# Mutating a helical minibinder against SR1

The starting design was a 90-residue helical minibinder that lay with its first helix across strands and loops of the SR1 protein, its third helix touching nearby loops. Every structure here was computed, and effects on binding were judged by a model's assessment of the interface rather than by experiment.

Target sequence: MLTIKCADCKTKIMKYKKIGRGKVLRCYRDRITRLYDYKVEGDELKCGNCGNVIGDIEKKQVDMNQHSFTYSGHKEKK

Starting binder: SKKKYNIEIYMNIRAKIVNLVDDLIERQGSENIEEAIAAVEREIQAVREEAAKAIKQIPDPKTRKEIEELVREDIEKAYRIIQEVRQQNQ

Folding the sequences together gives this model.
Amino acid sequence: MLTIKCADCKTKIMKYKKIGRGKVLRCYRDRITRLYDYKVEGDELKCGNCGNVIGDIEKKQVDMNQHSFTYSGHKEKK
Amino acid sequence: SKKKYNIEIYMNIRAKIVNLVDDLIERQGSENIEEAIAAVEREIQAVREEAAKAIKQIPDPKTRKEIEELVREDIEKAYRIIQEVRQQNQ
């Protein structure tokens, strides 16, 4: 389980169940287990505190803007 | 556009559902867990009613049906998790 934070202001954005090793390129919606301080404007998922664009919302996933977020926690085994 | 508004509607509904379930998981093992379960079930029913009202504002019938299905799936998953919490605390 990962905690994803805004890179600009360190505000918590979401908890995410990352399966497998590697970069967090996409956050699949059915694996987002909590949303904290977020804002949706258009198809953009933004930090609720500062408005930094975290990613683009697609049908089944959020396509993550690399360098817009940091994360901590453990990636899950398949 | 109205397509972008539909994304916001669904994401806000999903956030309420997943946050309620996560709150319950974090309270697992408490002496008041049965009260917590009942409260979450009432809150999910309120979210279902809120979602129905919000979805009616979507003009495109195909989009309404798609979002209804996504919300239904999210609620069904939430109830499965709630039943797992109930069983683990017996």
């Amino acid at each position: 389980m990962l905690t994803i934070k805004c890179a600009d202001c360190k505000t918590k954005i979401m908890k995410y169940k990352k399966i497998g090793r590697g970069k967090v390129l996409r956050c699949y919606r059915d694996r987002i287990t909590r949303l904290y301080d977020y804002k949706v404007e258009g198809d953009e998922l933004k930090c609720g505190n500062c408005g930094n664009v975290i990613g683009d919302i697609e049908k089944k996933q959020v396509d993550m803007n690399q360098h817009s977020f940091t994360y901590s926690g453990h990636k899950e085994k398949k | 556009s109205k397509k972008k508004y539909n994304i916001e509607i669904y994401m806000n509904i999903r956030a309420k559902i997943v946050n309620l379930v996560d709150d319950l998981i974090e309270r697992q093992g408490s002496e008041n867990i049965e009260e917590a379960i009942a409260a979450v079930e009432r809150e999910i029913q309120a979210v279902r009613e809120e979602a129905a009202k919000a979805i009616k504002q979507i003009p495109d019938p195909k989009t309404r049906k798609e979002i209804e299905e996504l919300v239904r799936e999210d609620i069904e998953k939430a109830y499965r998790i709630i039943q797992e919490v109930r069983q683990q605390n017996q």

Along helix 1, the binder's Ile7, Met11, Ala15 and Val18 covered a largely nonpolar stretch of the target that included Ile57, Val40, Tyr38, Leu35 and Thr33. Farther along, the binder's Asp22, Asp23 and Glu26 faced the target's Lys15 and Arg34. Each mutant was built on, and compared with, the best design so far, called the incumbent.

## V18I, D22A and E26R

The binder's Val18 rested on the target's Thr33, while Asp22 formed salt bridges with target Lys15 and Arg34, and Glu26 with Lys15. Changing all three made binding far less likely, by the model. Ile18 reached Arg34 and Leu35, but the salt bridges vanished and Arg26 sat near the like-charged Arg34. Stripping acids from this basic patch was a plausible cause, though no mutation was isolated.

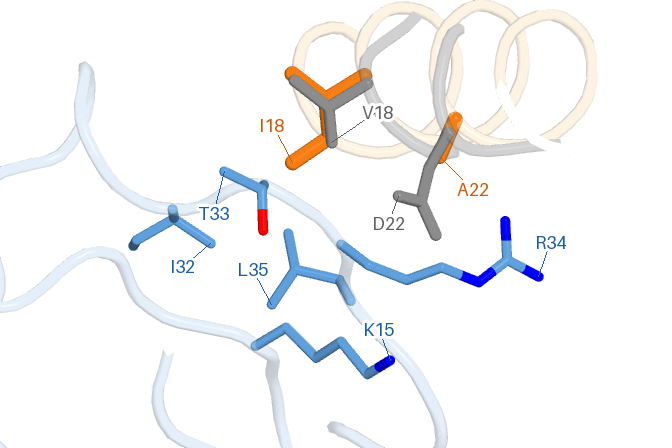
V18I and D22A near target Lys15, Thr33, Arg34 and Leu35, with old side chains gray, new ones orange and target residues blue. The close-ups each come from a single predicted structure, whose polar contacts are dashed; the text counts only contacts that most of the models share.

## N19M

The binder's Asn19 lay against the target's Arg34 and hydrogen-bonded to the backbone of Leu35. The model rated the methionine mutant far less likely to bind and could not place it reliably. Methionine lacks the amide that probably anchored the helix here.

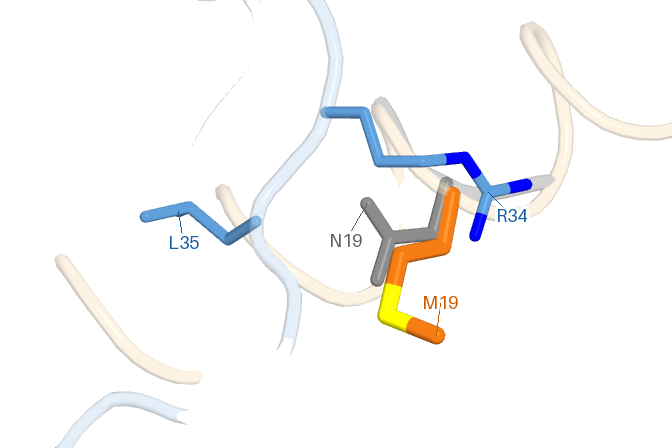
N19M, overlaid on the earlier pose, beside target Arg34 and Leu35.

## E66R

On helix 3, the binder's Glu66 paired with the target's Lys59. Reversing its charge left the predicted likelihood of binding about the same. Arg66 now sat near a like charge, so the original salt bridge apparently contributed little.

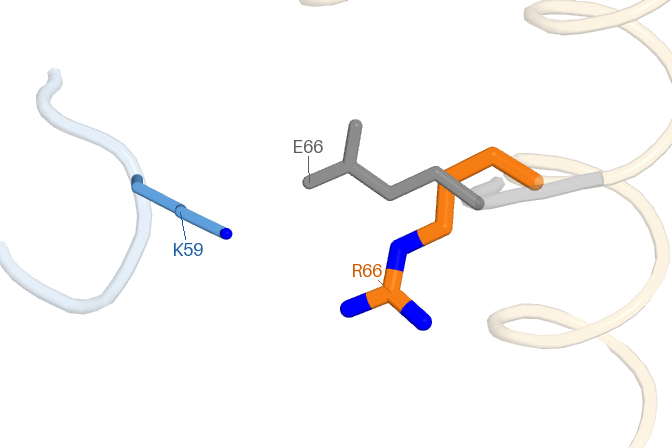
E66R beside target Lys59.

## E8Q

The binder's Glu8 leaned on the target's Val40. With glutamine there, the design was about as likely to bind, by the model. The similarly shaped Gln8 kept that contact, suggesting the charge was dispensable.

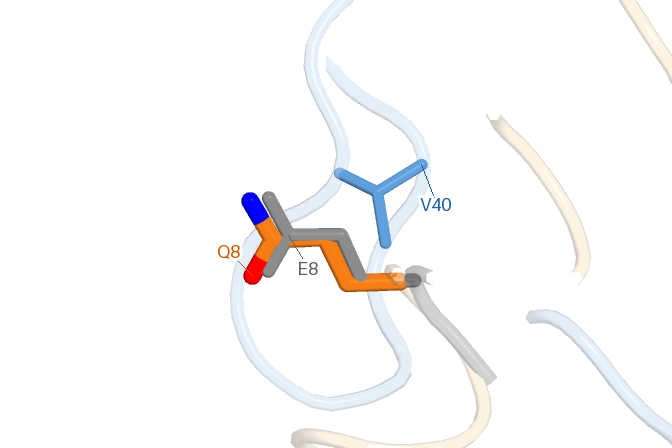
E8Q beside target Val40.

## V18A

This mutation shortened the binder's Val18, which touched the target's Thr33. Predicted chances of binding fell sharply, and no dependable pose emerged. A lone methyl group probably left too much space unfilled.

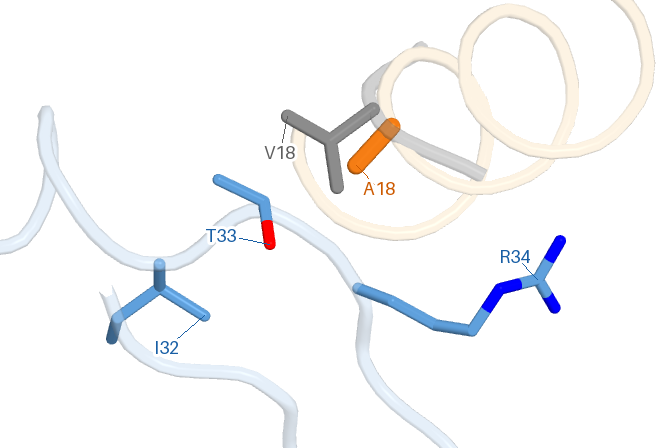
V18A, overlaid on the earlier pose, near target Ile32, Thr33 and Arg34.

## I7R and A15Q

The binder's Ile7 contacted the target's Asp43 and Ile57, and Ala15 nestled against target Leu35 and Tyr38. The double mutant was much less likely to bind, by the model. Its placement was too uncertain to interpret, and neither mutation could be blamed individually.

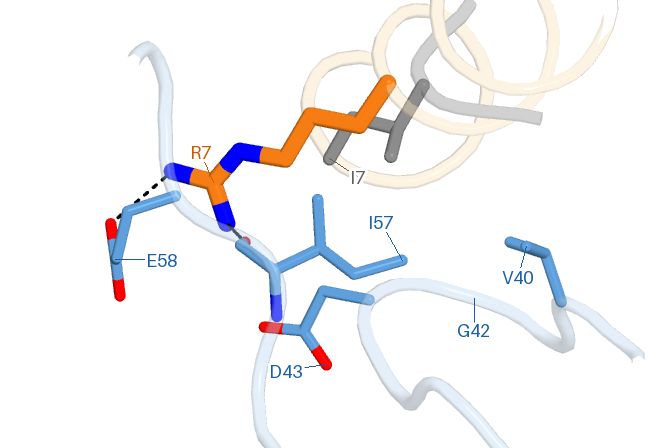
I7R among target Val40, Asp43, Ile57 and Glu58.

## Y10D, D23N and E66W

The binder's Tyr10 lay against the target's Arg29, while Asp23 and Glu66 formed salt bridges with target Arg34 and Lys59, respectively. The model found this combination far less likely to bind. The binder shifted, Trp66 settled on Arg29, and neither Asp10 nor Asn23 kept a stable contact. Losing both aromatic packing and charge pairing may have loosened helix 1.

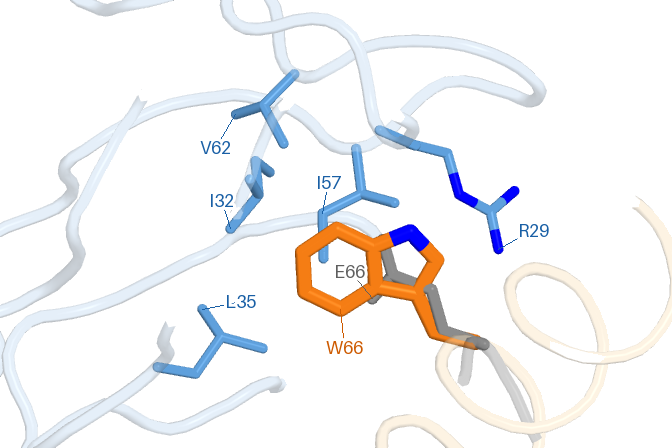
E66W near target Arg29, Ile32 and Ile57, with the old binder overlaid on the new pose.

## N19F

Here an aromatic ring replaced the binder's Asn19, the partner of target Arg34 and the Leu35 backbone. Binding became far less likely in the model, which gave no trustworthy pose. Like methionine, phenylalanine is larger and cannot reproduce the amide's hydrogen bond, so this site seemed to need a compact polar group.

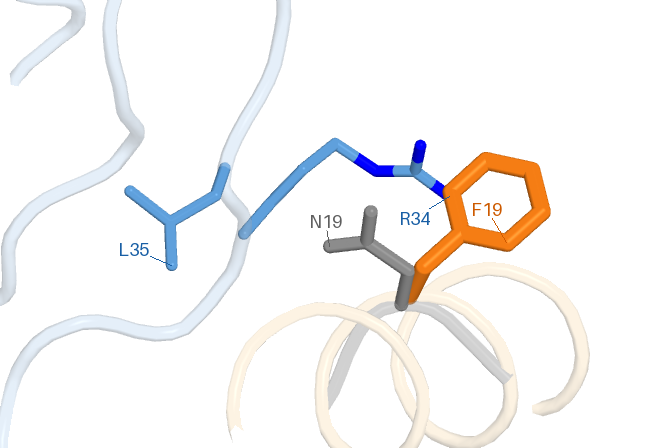
N19F, overlaid on the earlier pose, beside target Arg34 and Leu35.

## D23N

This time the binder's Asp23, paired with the target's Arg34, was changed alone. The mutant was far less likely to bind, by the model, and its position was unresolved. Asparagine preserves size while removing charge, which pointed to the salt bridge as important. This mutation might also have sufficed to sink the earlier triple mutant.

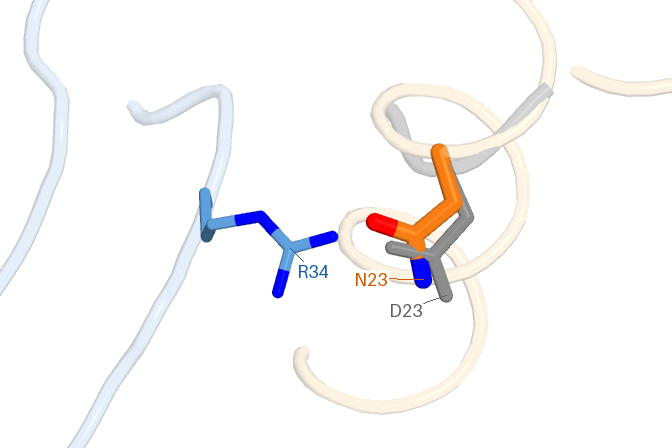
D23N, overlaid on the earlier pose, beside target Arg34.

## Y5S

The binder's Tyr5, in the loop before helix 1, had no consistent target contact. Serine made the design more likely to bind, by the model, and this mutant became the incumbent. Ser5 hydrogen-bonded to the backbone of target Gly42, although binder Lys4 lost its contact with Gly42 and Met11 lost target Ile57. A short polar side chain probably suited the close approach to this loop.

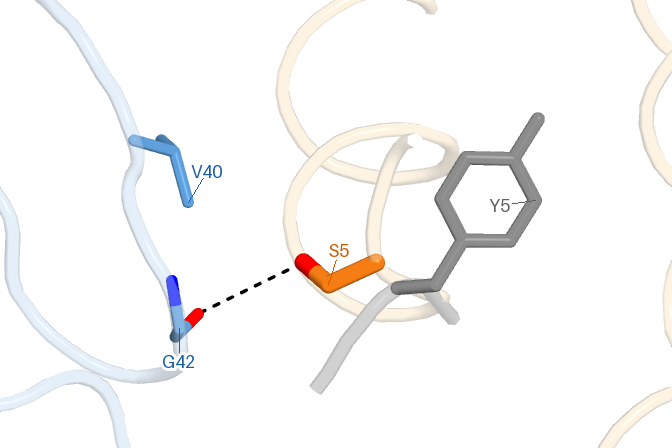
Y5S near target Val40 and Gly42.

## I7K and V18I

The binder's Ile7 touched the target's Asp43 and Ile57, and Val18 touched Thr33. Together, the mutations raised the predicted likelihood of binding, and both were kept. Lys7 retained the packing while adding a salt bridge to Asp43 and a hydrogen bond to the Ile57 backbone. Ile18 spread across target Ile32 through Leu35, and binder Met11 gained contacts with Leu35, Tyr38 and Ile57.

Either mutation could have driven the gain. Their success suggested that V18I was not the main problem in the first mutant, and that positive charge at position 7 did not alone explain the I7R/A15Q result.

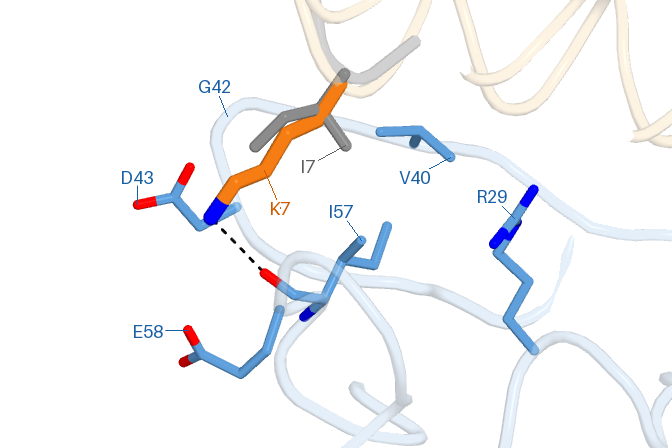
I7K among target Val40, Gly42, Asp43 and Ile57.

## E73W

In the incumbent, the binder's Glu73 on helix 3 formed a salt bridge with the target's Arg29. Tryptophan left the design less likely to bind, by the model. The ring found no lasting partner, so a charge pair was apparently surrendered for nothing.

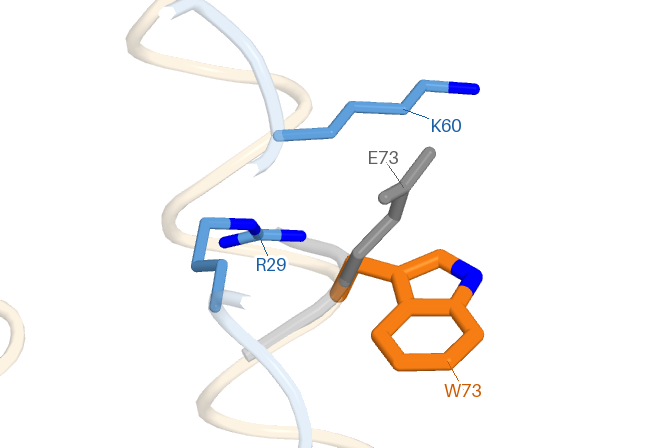
E73W near target Arg29 and Lys60.

## E8L

Leucine replaced the binder's Glu8, which still rested on the target's Val40. The model judged binding far less likely and offered no reliable pose. Since glutamine had been tolerated, a polar tip or the original shape may have mattered, but the contacts did not explain the loss.

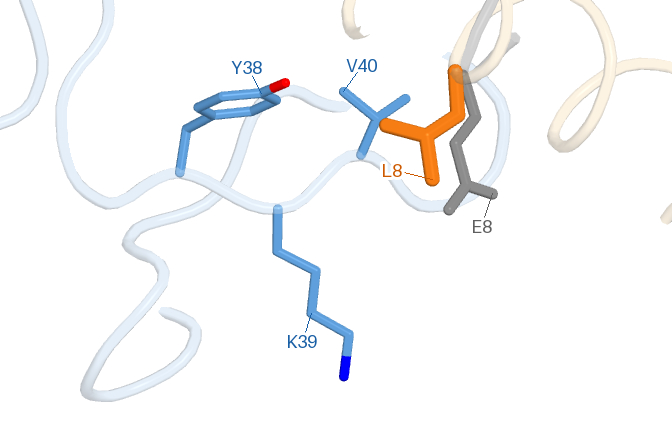
E8L, overlaid on the earlier pose, near target Tyr38, Lys39 and Val40.

## N12S, R14I and K77L

The binder's Asn12 hydrogen-bonded to the target's Tyr38, Arg14 to the backbone of target Arg29, and Lys77 to that of Asp30. Arg14 also lay against Arg29's like-charged side chain. This mutant was much less likely to bind, by the model, and could not be positioned with confidence. Disturbing these hydrogen bonds together may have been too costly.

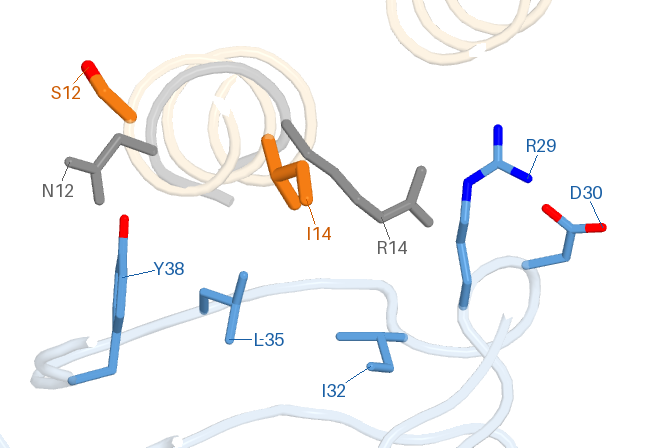
R14I and N12S, overlaid on the earlier pose, near target Arg29, Asp30 and Tyr38.

## R14M and A15R

The binder's Arg14 pressed against the target's Arg29 and bonded to its backbone, while Ala15 touched target Leu35 and Tyr38. The predicted chance of binding hardly moved, and the incumbent stayed. Met14 kept the packing on Arg29, perhaps offsetting the lost hydrogen bond by relieving repulsion. Arg15 retained alanine's partners, so that position could accommodate a long side chain, at least in this pairing.

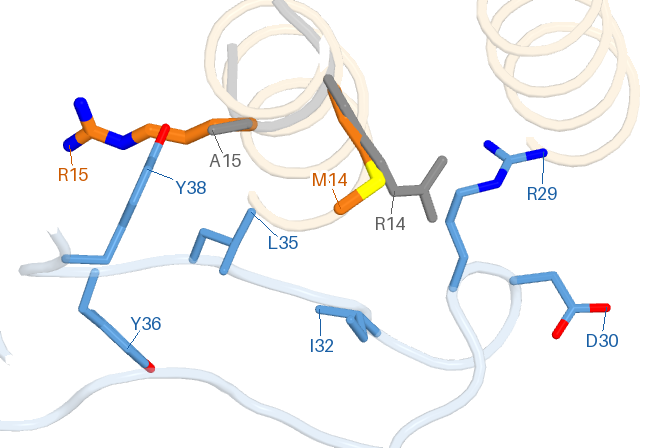
R14M and A15R near target Arg29, Leu35 and Tyr38.

## R14F, K56A and K77R

Again the binder's Arg14, beside target Arg29, was replaced, along with Lys56, which had no regular target contact, and Lys77, which bonded to the target's Asp30 backbone. The result was more likely to bind, by the model, and all three mutations were carried forward.

Phe14 packed against target Arg29, Ile32 and Leu35. Arg77 lay on Asp30 and hydrogen-bonded to the backbones of Arg29 and Ile32, a role Arg14 had played in the starting design. Ala56 stayed clear of the target, while binder Tyr10 gained contacts with Ile57 and the Glu58 backbone. Ring packing and the transferred hydrogen bonds plausibly worked together, though their shares were not separable.

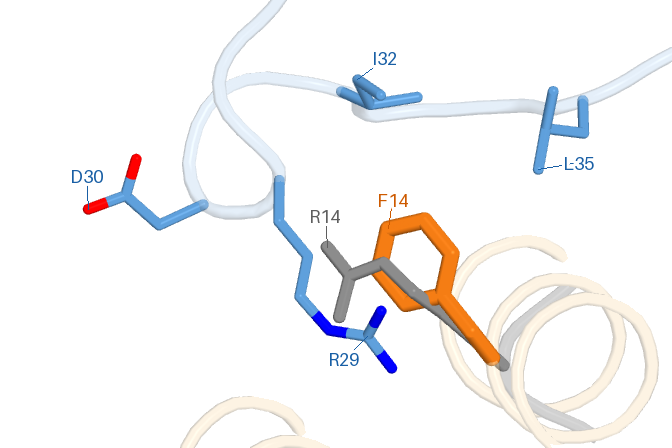
R14F among target Arg29, Asp30, Ile32 and Leu35.

## N12W, F14M and D22Q

The binder's Asn12 bonded to the target's Tyr38, Phe14 covered target Arg29, Ile32 and Leu35, and Asp22 paired with Lys15 and Arg34. By the model, this mutant was less likely to bind, so it was dropped. Trp12 only grazed Tyr38, Met14 reached just Arg29, and Gln22 touched Arg34 without a salt bridge. Any of these losses could have contributed.

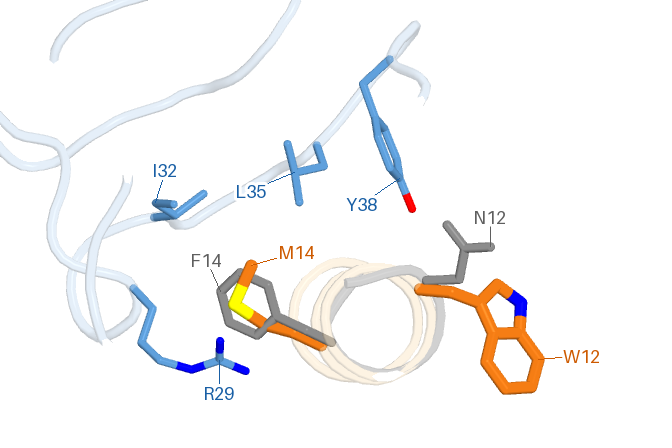
F14M and N12W near target Arg29, Ile32, Leu35 and Tyr38.

## The resulting design

The best design carried Y5S, I7K, R14F, V18I, K56A and K77R. By the model, it was far more likely to bind than the starting design, and its interface was predicted with confidence.

Final binder: SKKKSNKEIYMNIFAKIINLVDDLIERQGSENIEEAIAAVEREIQAVREEAAKAIAQIPDPKTRKEIEELVREDIERAYRIIQEVRQQNQ

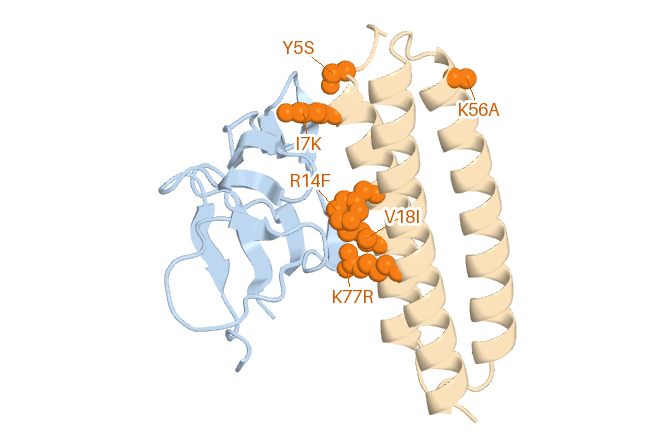
The final complex, with the target pale blue, the binder pale orange and side chains that differ from the start as orange spheres.

## What SR1 wants from a binder

The predictions favored a helix with a nonpolar middle and polar anchors on either side. In the middle, binder Phe14 and Ile18 covered the target's Ile32 and Leu35, while Tyr10 and Met11 covered Ile57. At one end, a small hydrogen-bonding residue at binder position 5 suited the target's Gly42 backbone, and Lys7 complemented Asp43. At the other, the model favored Asn19 against the target's Leu35 backbone and acids facing Lys15 and Arg34, most clearly Asp23. Binder Asn12 supplied a hydrogen bond to Tyr38, and helix 3 added an acid at 73 near the target's basic loops and Arg77 against its backbone.

The predictions argued against shrinking binder position 18, putting large nonpolar residues at 19, neutralizing 23, or placing leucine at 8 or tryptophan at 73. Position 66 tolerated charge reversal. Support for Lys7, Phe14, Ile18 and Arg77 came from combined mutations, so their individual value remained uncertain.